# A nanobody against a BlaI/MecI/CopY family regulator

The target, a BlaI/MecI/CopY family transcriptional regulator from Oscillospiraceae: MAAEIKRLGDAELEIMQAVWGAGEAVNSAYIQAALAGKRNWSSGALGTALNRLCEKGFLACEKRGWNNFYTPLVRQSDYRQREGRTLLEKLYGNSVTGLVASLVEGQAVSEQDLRELREMLEHWGGTP

The starting binder, a nanobody: EVQLVESGGGLVQAGGSLRLSCVASGIILSKRLIAWYRQPPGNERDWVATITRSNIRYADSVKGRFTVSRDNAKNTLYLQMNSLEPEDTATYYCWDGNNNIWGQGTLVTVSS

Folding the sequences together gives this model.
């Protein structure tokens, strides 16, 4: 079932990040304010995008009085895992070390990031 | 009951500064999406800034002049307004996006 998670466009992903970050059911005004300054939605355009996300199975819409409230039907962790595996497969031949090396070589990883990664690997029983 | 109370508004000369406060009860501000809005006289309410657990964003018209901060021990949100211009004259509101609750507002008047 999770293997059929559809890919989101950039605008749709931004909406889902706002909803996932809320931790509770939220209405469109909440989502609009969460995205303000990054992507400024009109109320109508956001309403259309939210309906499409419901049709795609990403959101459930619940009426509370005269307002619609939205909750995620797809967990953020499941979406991240699916997209992360797709990225690894398509660009890195399923090589996690290849991905990390690429980021280090591109100076996308700070010294603090490396320390945190080492600590994380030690907790998971990572090999030296 | 969730309540938001703004204070700190007043009259200030152009180029001056003010700090607004939004004191919350019934919620924990650090766990919410809170926004500042302003309503200039005779105009619609405009978005000013949003603060979440992880992010702060500002309207272009106030970037570099306004700063949002939060004092979690006092459950208070601040809006530091510097380099004020007459166009900043408005009633300023804080808003709890999770509960859709508005404060009563505090009037800021910037004289030329």
């Amino acid at each position: 079932m999770a293997a059929e998670i559809k890919r989101l466009g950039d605008a749709e992903l931004e909406i889902m990040q706002a909803v996932w970050g809320a931790g509770e059911a939220v209405n469109s005004a909440y989502i609009q304010a969460a995205l303000a300054g990054k992507r400024n939605w009109s109320s109508g355009a956001l309403g259309t995008a939210l309906n499409r996300l419901c049709e795609k199975g990403f959101l459930a819409c619940e009426k509370r009085g005269w307002n619609n409230f939205y909750t995620p039907l797809v967990r953020q962790s499941d979406y991240r895992q699916r997209e992360g595996r797709t990225l690894l497969e398509k660009l890195y031949g399923n090589s996690v070390t290849g991905l990390v090396a690429s980021l280090v070589e591109g100076q996308a990883v700070s010294e603090q990031d490396l320390r945190e990664l080492r600590e994380m690997l030690e907790h998971w029983g990572g090999t030296p | 009951e969730v309540q938001l109370v703004e204070s700190g508004g007043g009259l200030v000369q152009a180029g001056g500064s003010l700090r607004l406060s939004c004191v919350a009860s019934g919620i924990i501000l650090s766990k919410r999406l809170i926004a500042w809005y302003r309503q200039p006289p005779g105009n619609e309410r405009d978005w000013v800034a949003t603060i979440t657990r992880s992010n702060i964003r500002y309207a272009d018209s106030v970037k570099g002049r306004f700063t949002v901060s939060r004092d979690n021990a006092k459950n208070t949100l601040y809006l530091q307004m510097n380099s004020l211009e007459p166009e900043d004259t408005a009633t300023y509101y804080c808003w709890d996006g999770n509960n859709n609750i508005w404060g009563q507002g505090t009037l800021v008047t910037v004289s030329s």

Residues are numbered sequentially along each chain, not by an antibody scheme, and every mutation is in the binder. All structures and binding changes here are computed; none has been observed in an experiment.

The site centres on a target helix bearing Ala29, Tyr30, Ala33 and Ala34. Gly21 and the acidic Glu24 lie nearby, and a loop of Ala36, Gly37 and Lys38 follows the helix. The nanobody meets this surface with all three binding loops (CDR1, CDR2 and CDR3) and its framework residue Trp47.

## The contacts around Glu24, Tyr30 and Ala33

Step 1. Suppose someone swaps in Arg53→Lys/Asn98→Ser. Is that a predicted upgrade for binding?

Prediction: No, a large downgrade. Arg53 hydrogen-bonds to the backbone of the target's Gly21, while Asn98 bonds to its Glu24 and rests against its Tyr30. The shorter side chains may fall short of these partners, but the variant cannot be placed reliably, so its contacts are unknown.

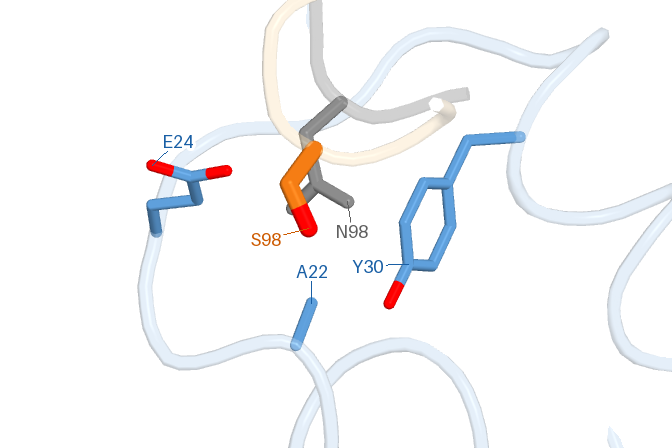
Asn98→Ser near the target's Ala22, Glu24 and Tyr30, with the old side chain gray, the new one orange and target residues blue. Throughout, dashed lines are the polar contacts of just the one model drawn; only those that persist from model to model count as bonds in the text.

Step 2. Is Leu33→Thr/Trp95→Asp expected to be a poorer binder than the best design so far?

Prediction: Yes, far poorer. Leu33 covers the target's Tyr30, Ala33 and Ala34, and Trp95 covers its Ala29 and Ala33. Small polar replacements probably suit this nonpolar patch badly, and no dependable arrangement emerges.

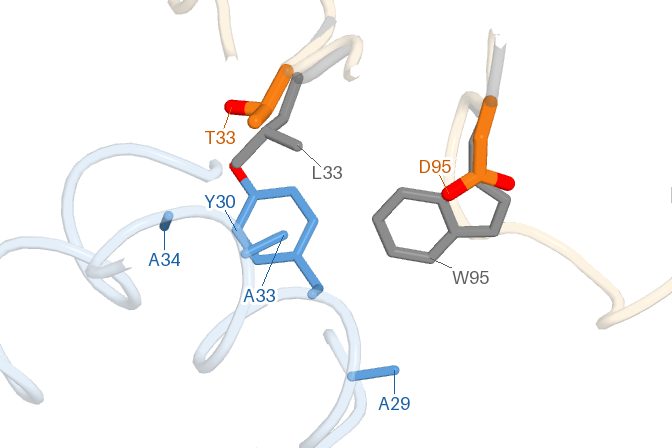
Leu33→Thr/Trp95→Asp laid onto the earlier pose, with the target's Ala29, Tyr30, Ala33 and Ala34.

Step 3. I'm deciding whether to order Leu33→Tyr/Asn98→Arg. Is it predicted to bind better or worse?

Prediction: Worse; binding drops steeply, and the binder's position becomes uncertain. Both original residues touch the target's Tyr30, where larger ones may not fit. Arginine could in principle pair with the target's Glu24, but there is no sign of that helping.

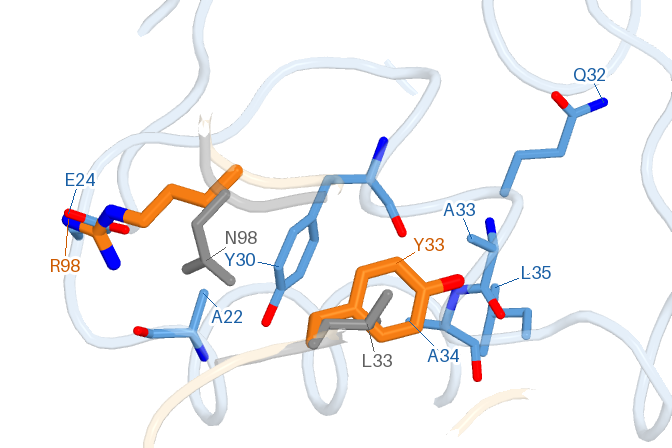
Leu33→Tyr/Asn98→Arg laid onto the earlier pose, near the target's Glu24, Tyr30, Ala33 and Ala34.

Step 4. May I ask whether Leu33→Phe/Arg57→Pro/Gly97→Glu is bad news for modelled binding?

Prediction: Yes, very bad news. Arg57 hydrogen-bonds to the backbone of the target's Ala34 and lies along its Gly37 and Lys38; proline cannot donate that bond. The other mutations add bulk by the target's Tyr30, which Gly97 only grazes. Without a trustworthy complex, the blame cannot be divided.

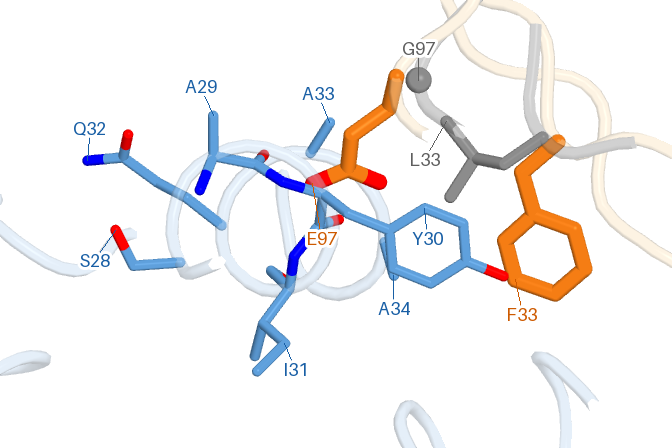
Leu33→Phe and Gly97→Glu laid onto the earlier pose, beside the target's Ala29, Tyr30, Ala33 and Ala34.

Step 5. What if Arg57→Ile/Trp95→Phe goes in? Is that an upgrade in computed binding?

Prediction: No, a major downgrade, with no clear binding arrangement. Isoleucine removes a positive charge near the target's Lys38, but also the group that bonds to its Ala34. Phenylalanine stays aromatic yet may cover the target's alanines less fully than tryptophan.

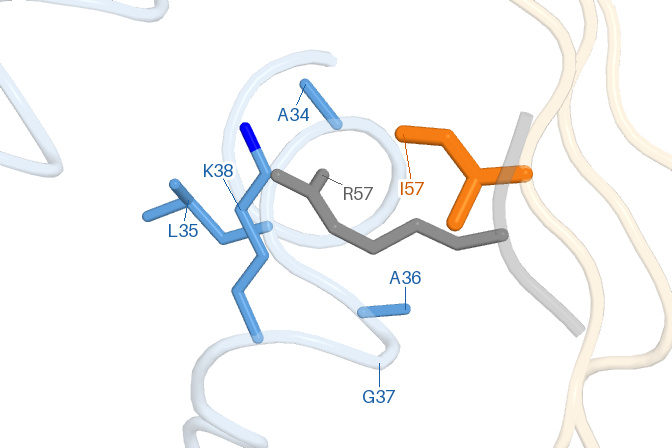
Arg57→Ile beside the target's stretch from Ala34 to Lys38.

## The rim near Gly21 and Asn27

Step 6. Does Arg53→Tyr/Gly97→Arg make a poorer predicted binder?

Prediction: Yes, a much poorer one, which cannot be positioned with any certainty. Arginine's bond to the target's Gly21 is given up, and a long side chain replaces a glycine next to the target's Tyr30. Crowding there is one possible cause.

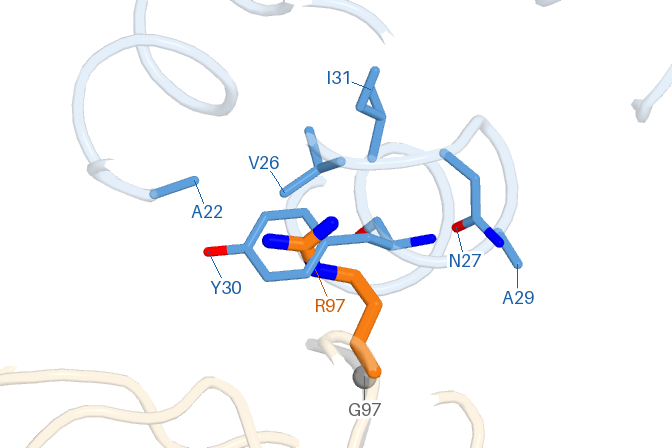
Gly97→Arg laid onto the earlier pose, near the target's Asn27, Ala29 and Tyr30.

Step 7. If I order Arg53→Ala/Asn100→Asp, should I expect better or worse binding?

Prediction: Better; binding improves, and this becomes the best design so far. Ala53 makes no lasting contact, so the bond from position 53 to the target's Gly21 is dispensable here. Asn100 had no steady partner, whereas Asp100 brushes the target's Asn27 and Asn67. Such light contact does not clearly explain the gain, and either mutation could be responsible.

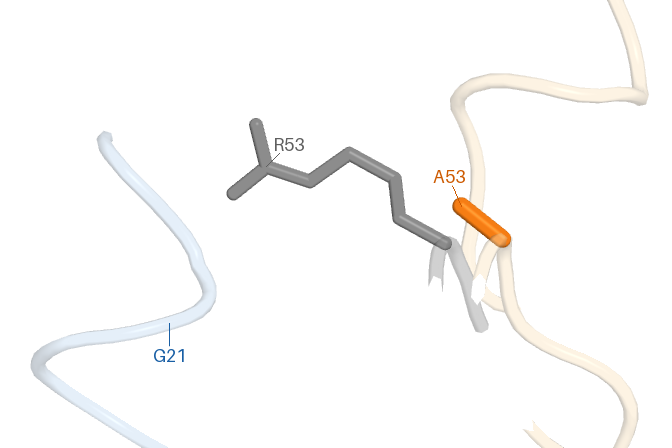
Arg53→Ala beside the target's Gly21.

Step 8. Would you mind telling me whether Arg32→His/Thr52→Gln is bad news for predicted binding?

Prediction: No, it's good news, and both mutations are carried forward. Arg32, which began in a salt bridge with the target's Glu24, by now only skims it, so little seems lost when His32 lets go. Thr52 had no lasting contact, but the longer Gln52 hydrogen-bonds to the target's Tyr30, a plausible source of the gain.

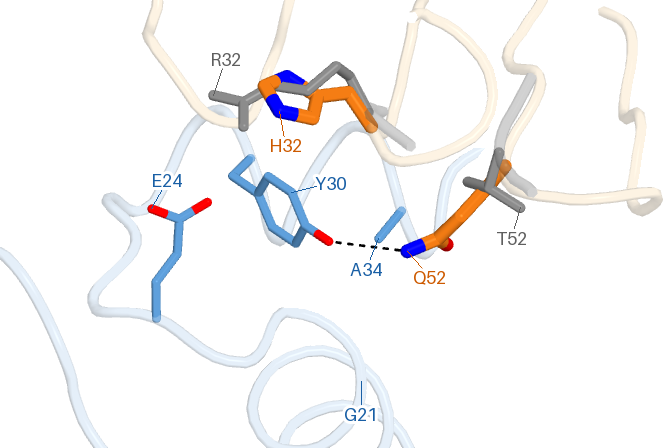
Thr52→Gln/Arg32→His with the target's Gly21, Glu24, Tyr30 and Ala34.

## The helix face and the loop after it

Step 9. Suppose Leu33→Ile/Asn98→Asp is swapped in. Does the model see an upgrade?

Prediction: No, a severe downgrade, and no credible complex. The sizes hardly change, but isoleucine branches closer to the backbone and may fit the target's helix differently. Aspartate lacks the amide hydrogens that asparagine can offer the target's Glu24, and would probably repel it.

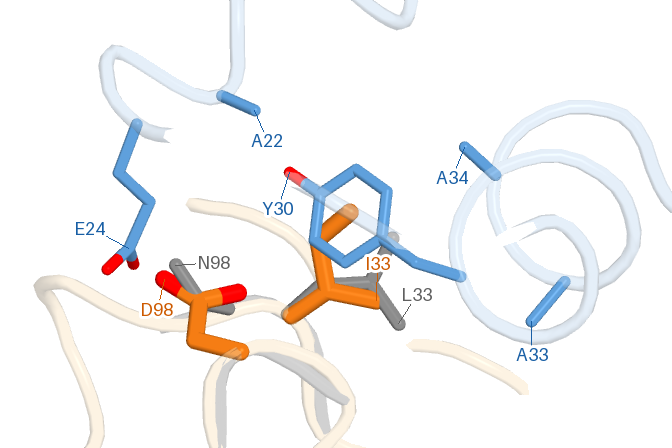
Leu33→Ile/Asn98→Asp laid onto the earlier pose, with the target's Glu24, Tyr30, Ala33 and Ala34.

Step 10. Is Leu33→Phe/Trp95→Ile/Asn98→Lys modelled as a poorer binder than the best design so far?

Prediction: Yes, poorer by a wide margin, and its placement is unresolved. The original residues together cover the target's Ala29, Tyr30, Ala33 and Ala34. Positions 33 and 95 stay hydrophobic, which suggests that shape matters too, though Lys98 alone could account for the loss.

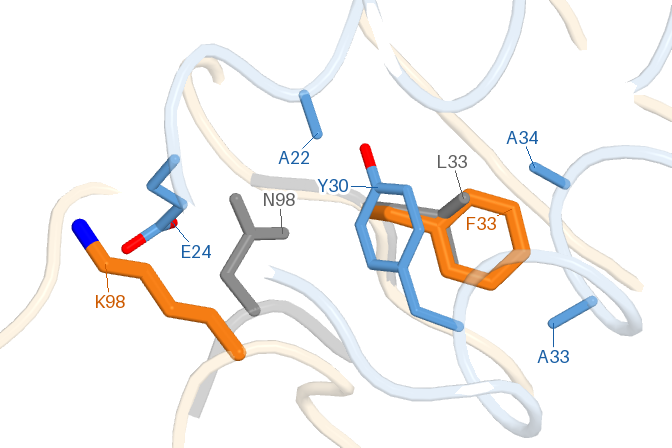
Leu33→Phe and Asn98→Lys laid onto the earlier pose, near the target's Glu24, Tyr30, Ala33 and Ala34.

Step 11. I'm considering Arg57→Lys/Asn98→Phe/Asp100→Gln. Is its computed binding better or worse?

Prediction: Far worse, with no settled orientation. In the best design so far, Arg57 bonds to the backbone of the target's Ala34 and Ala36, and Asp100 now bonds to its Asn27. Lysine keeps the charge but lacks arginine's broad hydrogen-bonding tip, and phenylalanine cannot hydrogen-bond to the target's Glu24. Several polar links are put at risk together.

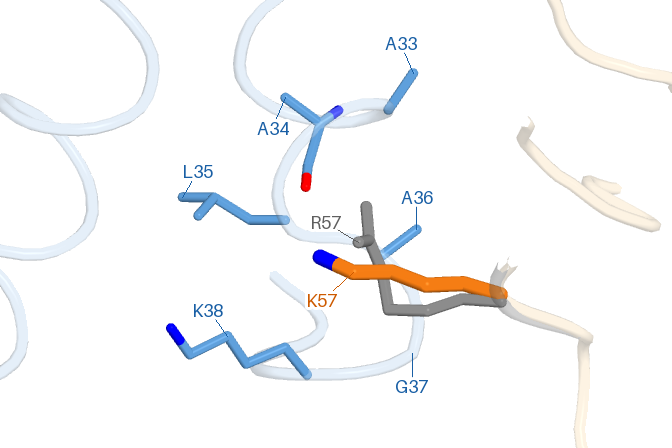
Arg57→Lys laid onto the earlier pose, along the target's residues Ala33 to Lys38.

Step 12. Could I ask whether Leu33→Phe/Asn98→Thr is expected to be bad news for binding?

Prediction: Yes, decidedly bad news. A rigid ring replaces the leucine against the target's helix, and a shorter side chain replaces the asparagine that reaches its Glu24. Either might spoil the fit, but the structure is too uncertain to tell.

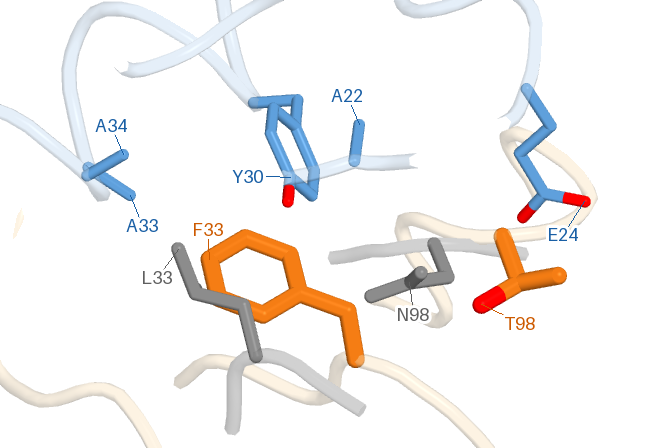
Leu33→Phe/Asn98→Thr with the target's Glu24, Tyr30, Ala33 and Ala34.

Step 13. Say someone introduces Leu33→Ile/Arg57→Leu/Gly97→Val. Is that a predicted upgrade?

Prediction: No, a large downgrade, and the binder finds no convincing position. Leucine cannot reproduce the bonds from Arg57 to the target's backbone, and the other mutations put branched side chains beside its Tyr30. Added hydrophobicity seems a poor substitute for the original fit.

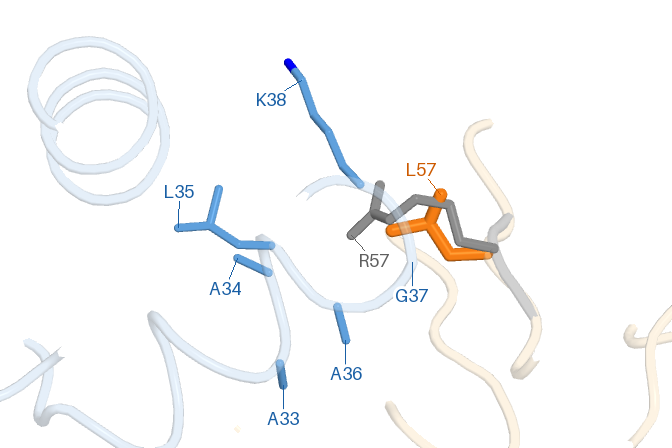
Arg57→Leu laid onto the earlier pose, along the target's residues Ala33 to Lys38.

## CDR2 and its neighbouring loops

Step 14. Is Thr50→Met/Gly97→Asn a poorer binder in the model?

Prediction: Yes, much poorer, with no reliable structure for the pair. Thr50 hydrogen-bonds to the backbone of the target's Ala33, and methionine has no hydroxyl to do so. Asparagine may also need more room than there is beside the target's Tyr30.

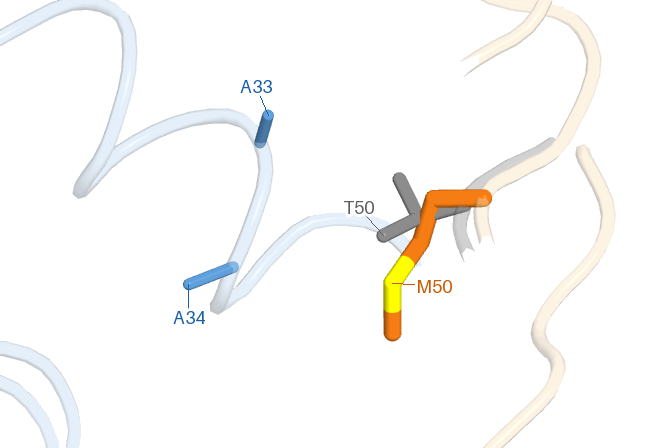
Thr50→Met laid onto the earlier pose, next to the target's Ala33 and Ala34.

Step 15. Before I order Leu29→Ile/Asn99→Thr, is it expected to bind better or worse?

Prediction: Neither, it's about the same, and the mutations are not kept. These positions make no sustained contact with the target before or after, which probably explains the tolerance.

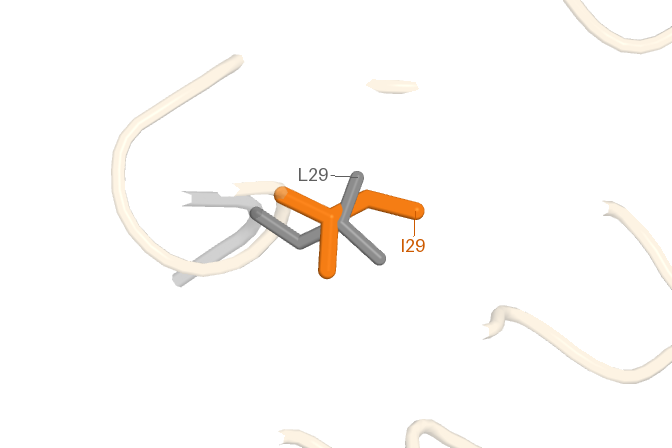
Leu29→Ile, with no target residue close enough to be drawn.

Step 16. If you don't mind my asking, is Gln52→Lys/Asn55→Thr/Asn99→Ser bad news for computed binding?

Prediction: No, it's good news, and all three mutations join the best design so far. Position 52 trades its hydrogen bond to the target's Tyr30 for one to the backbone of its Gly21, the partner Arg53 once had. Lysine's long, flexible side chain suits reaching a backbone carbonyl. Positions 55 and 99 still have no steady contact, so Lys52 is the likeliest contributor, though it is not tested alone.

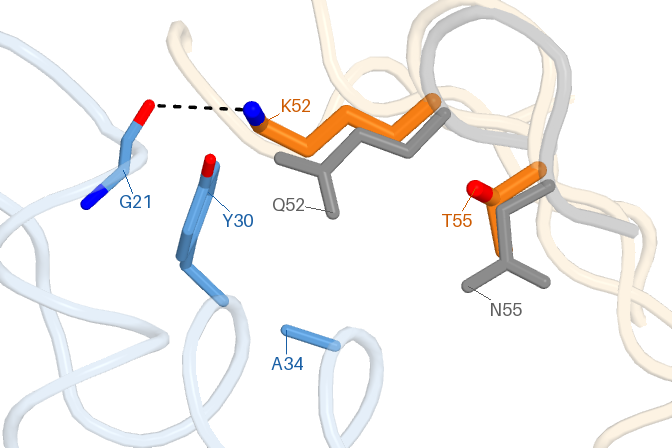
Gln52→Lys and Asn55→Thr with the target's Gly21, Tyr30 and Ala34.

Step 17. Suppose the swap is Thr50→Leu/Asn98→Arg. Does it upgrade modelled binding?

Prediction: No, it is a heavy downgrade. The bonds to the target's Ala33 and Glu24 vanish, and the binder moves to another surface. There Leu50 touches the target's Glu119 and His123, while Arg98 forms salt bridges with its Asp113 and Glu116, meets its Gln112 and makes a backbone hydrogen bond with its Arg115. These attractive-looking contacts apparently do not make up for leaving the original site.

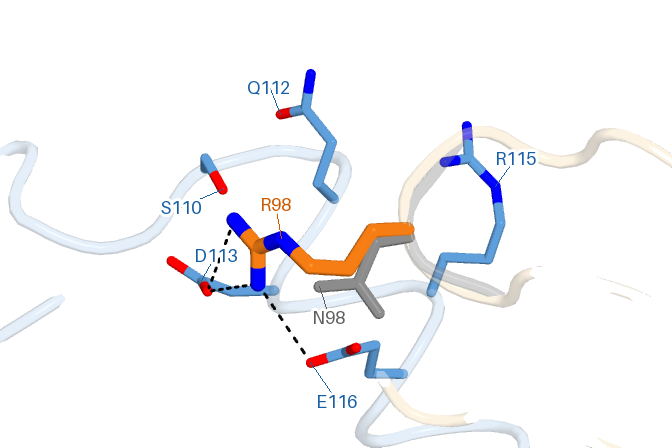
Asn98→Arg with the old binder laid onto the new pose, near the target's Gln112, Asp113, Arg115 and Glu116.

Step 18. Is Leu33→Met/Thr50→Ser predicted to bind more poorly than the best design so far?

Prediction: Yes, far more poorly. Met33 still lies against the target's Tyr30, Ala33 and Ala34, but Ser50 does not hold the bond to its Ala33 backbone, and Arg57 slips off its Gly37. Threonine's methyl group may help aim the hydroxyl, although methionine could also be shifting the fit.

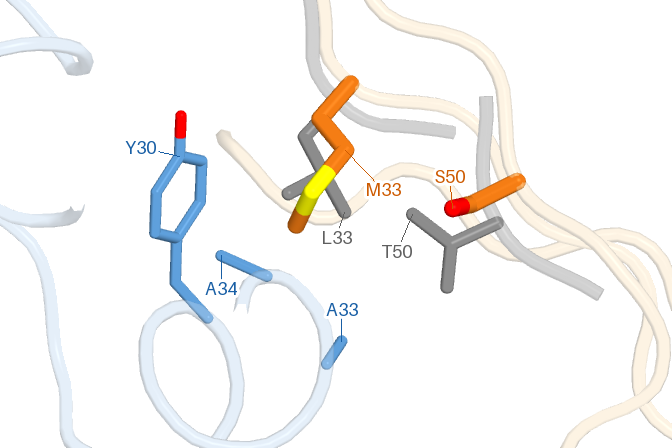
Leu33→Met/Thr50→Ser with the target's Tyr30, Ala33 and Ala34.

## The whole interface

The best design overall comes from step 16: EVQLVESGGGLVQAGGSLRLSCVASGIILSKHLIAWYRQPPGNERDWVATIKASTIRYADSVKGRFTVSRDNAKNTLYLQMNSLEPEDTATYYCWDGNSDIWGQGTLVTVSS

It differs from the start by Arg32→His/Thr52→Lys/Arg53→Ala/Asn55→Thr/Asn99→Ser/Asn100→Asp. It is predicted to bind far better, and its interface is modelled with confidence.

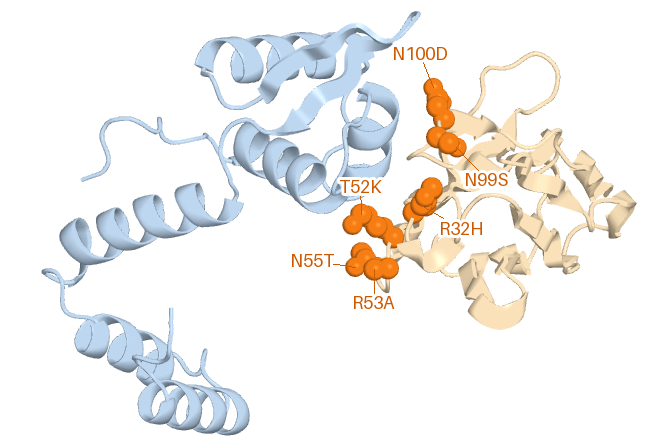
The final complex, with the target pale blue, the binder pale orange and side chains that differ from the start as orange spheres.

The predictions favor a closely fitted nonpolar centre: the binder's Leu33 and Trp95 over the target's Ala29, Tyr30, Ala33 and Ala34. The binder's Trp47 adds cover over the target's Ala36 and Gly37, though it is never varied.

Around that centre, they favor hydrogen-bond donors of the right reach. The hydroxyl of Thr50 meets the target's Ala33 backbone, and Arg57 meets its Ala34 backbone despite the like charge of the target's Lys38. The neutral amide of Asn98 serves the target's Glu24. Gly97 seems best left small beside the target's Tyr30.

The predicted gains come with changes at the rim, where the binder ends up with a long donor, Lys52, for the target's Gly21 and an acceptor, Asp100, for its Asn27. Arginine is not needed at binder position 32 or 53.

What the predictions disfavor is replacing binder residue 33, 50, 57, 95, 97 or 98, even with a close chemical relative. Every variant that does so is modelled as far worse, although each carries several mutations, so the cost of any single one remains an inference.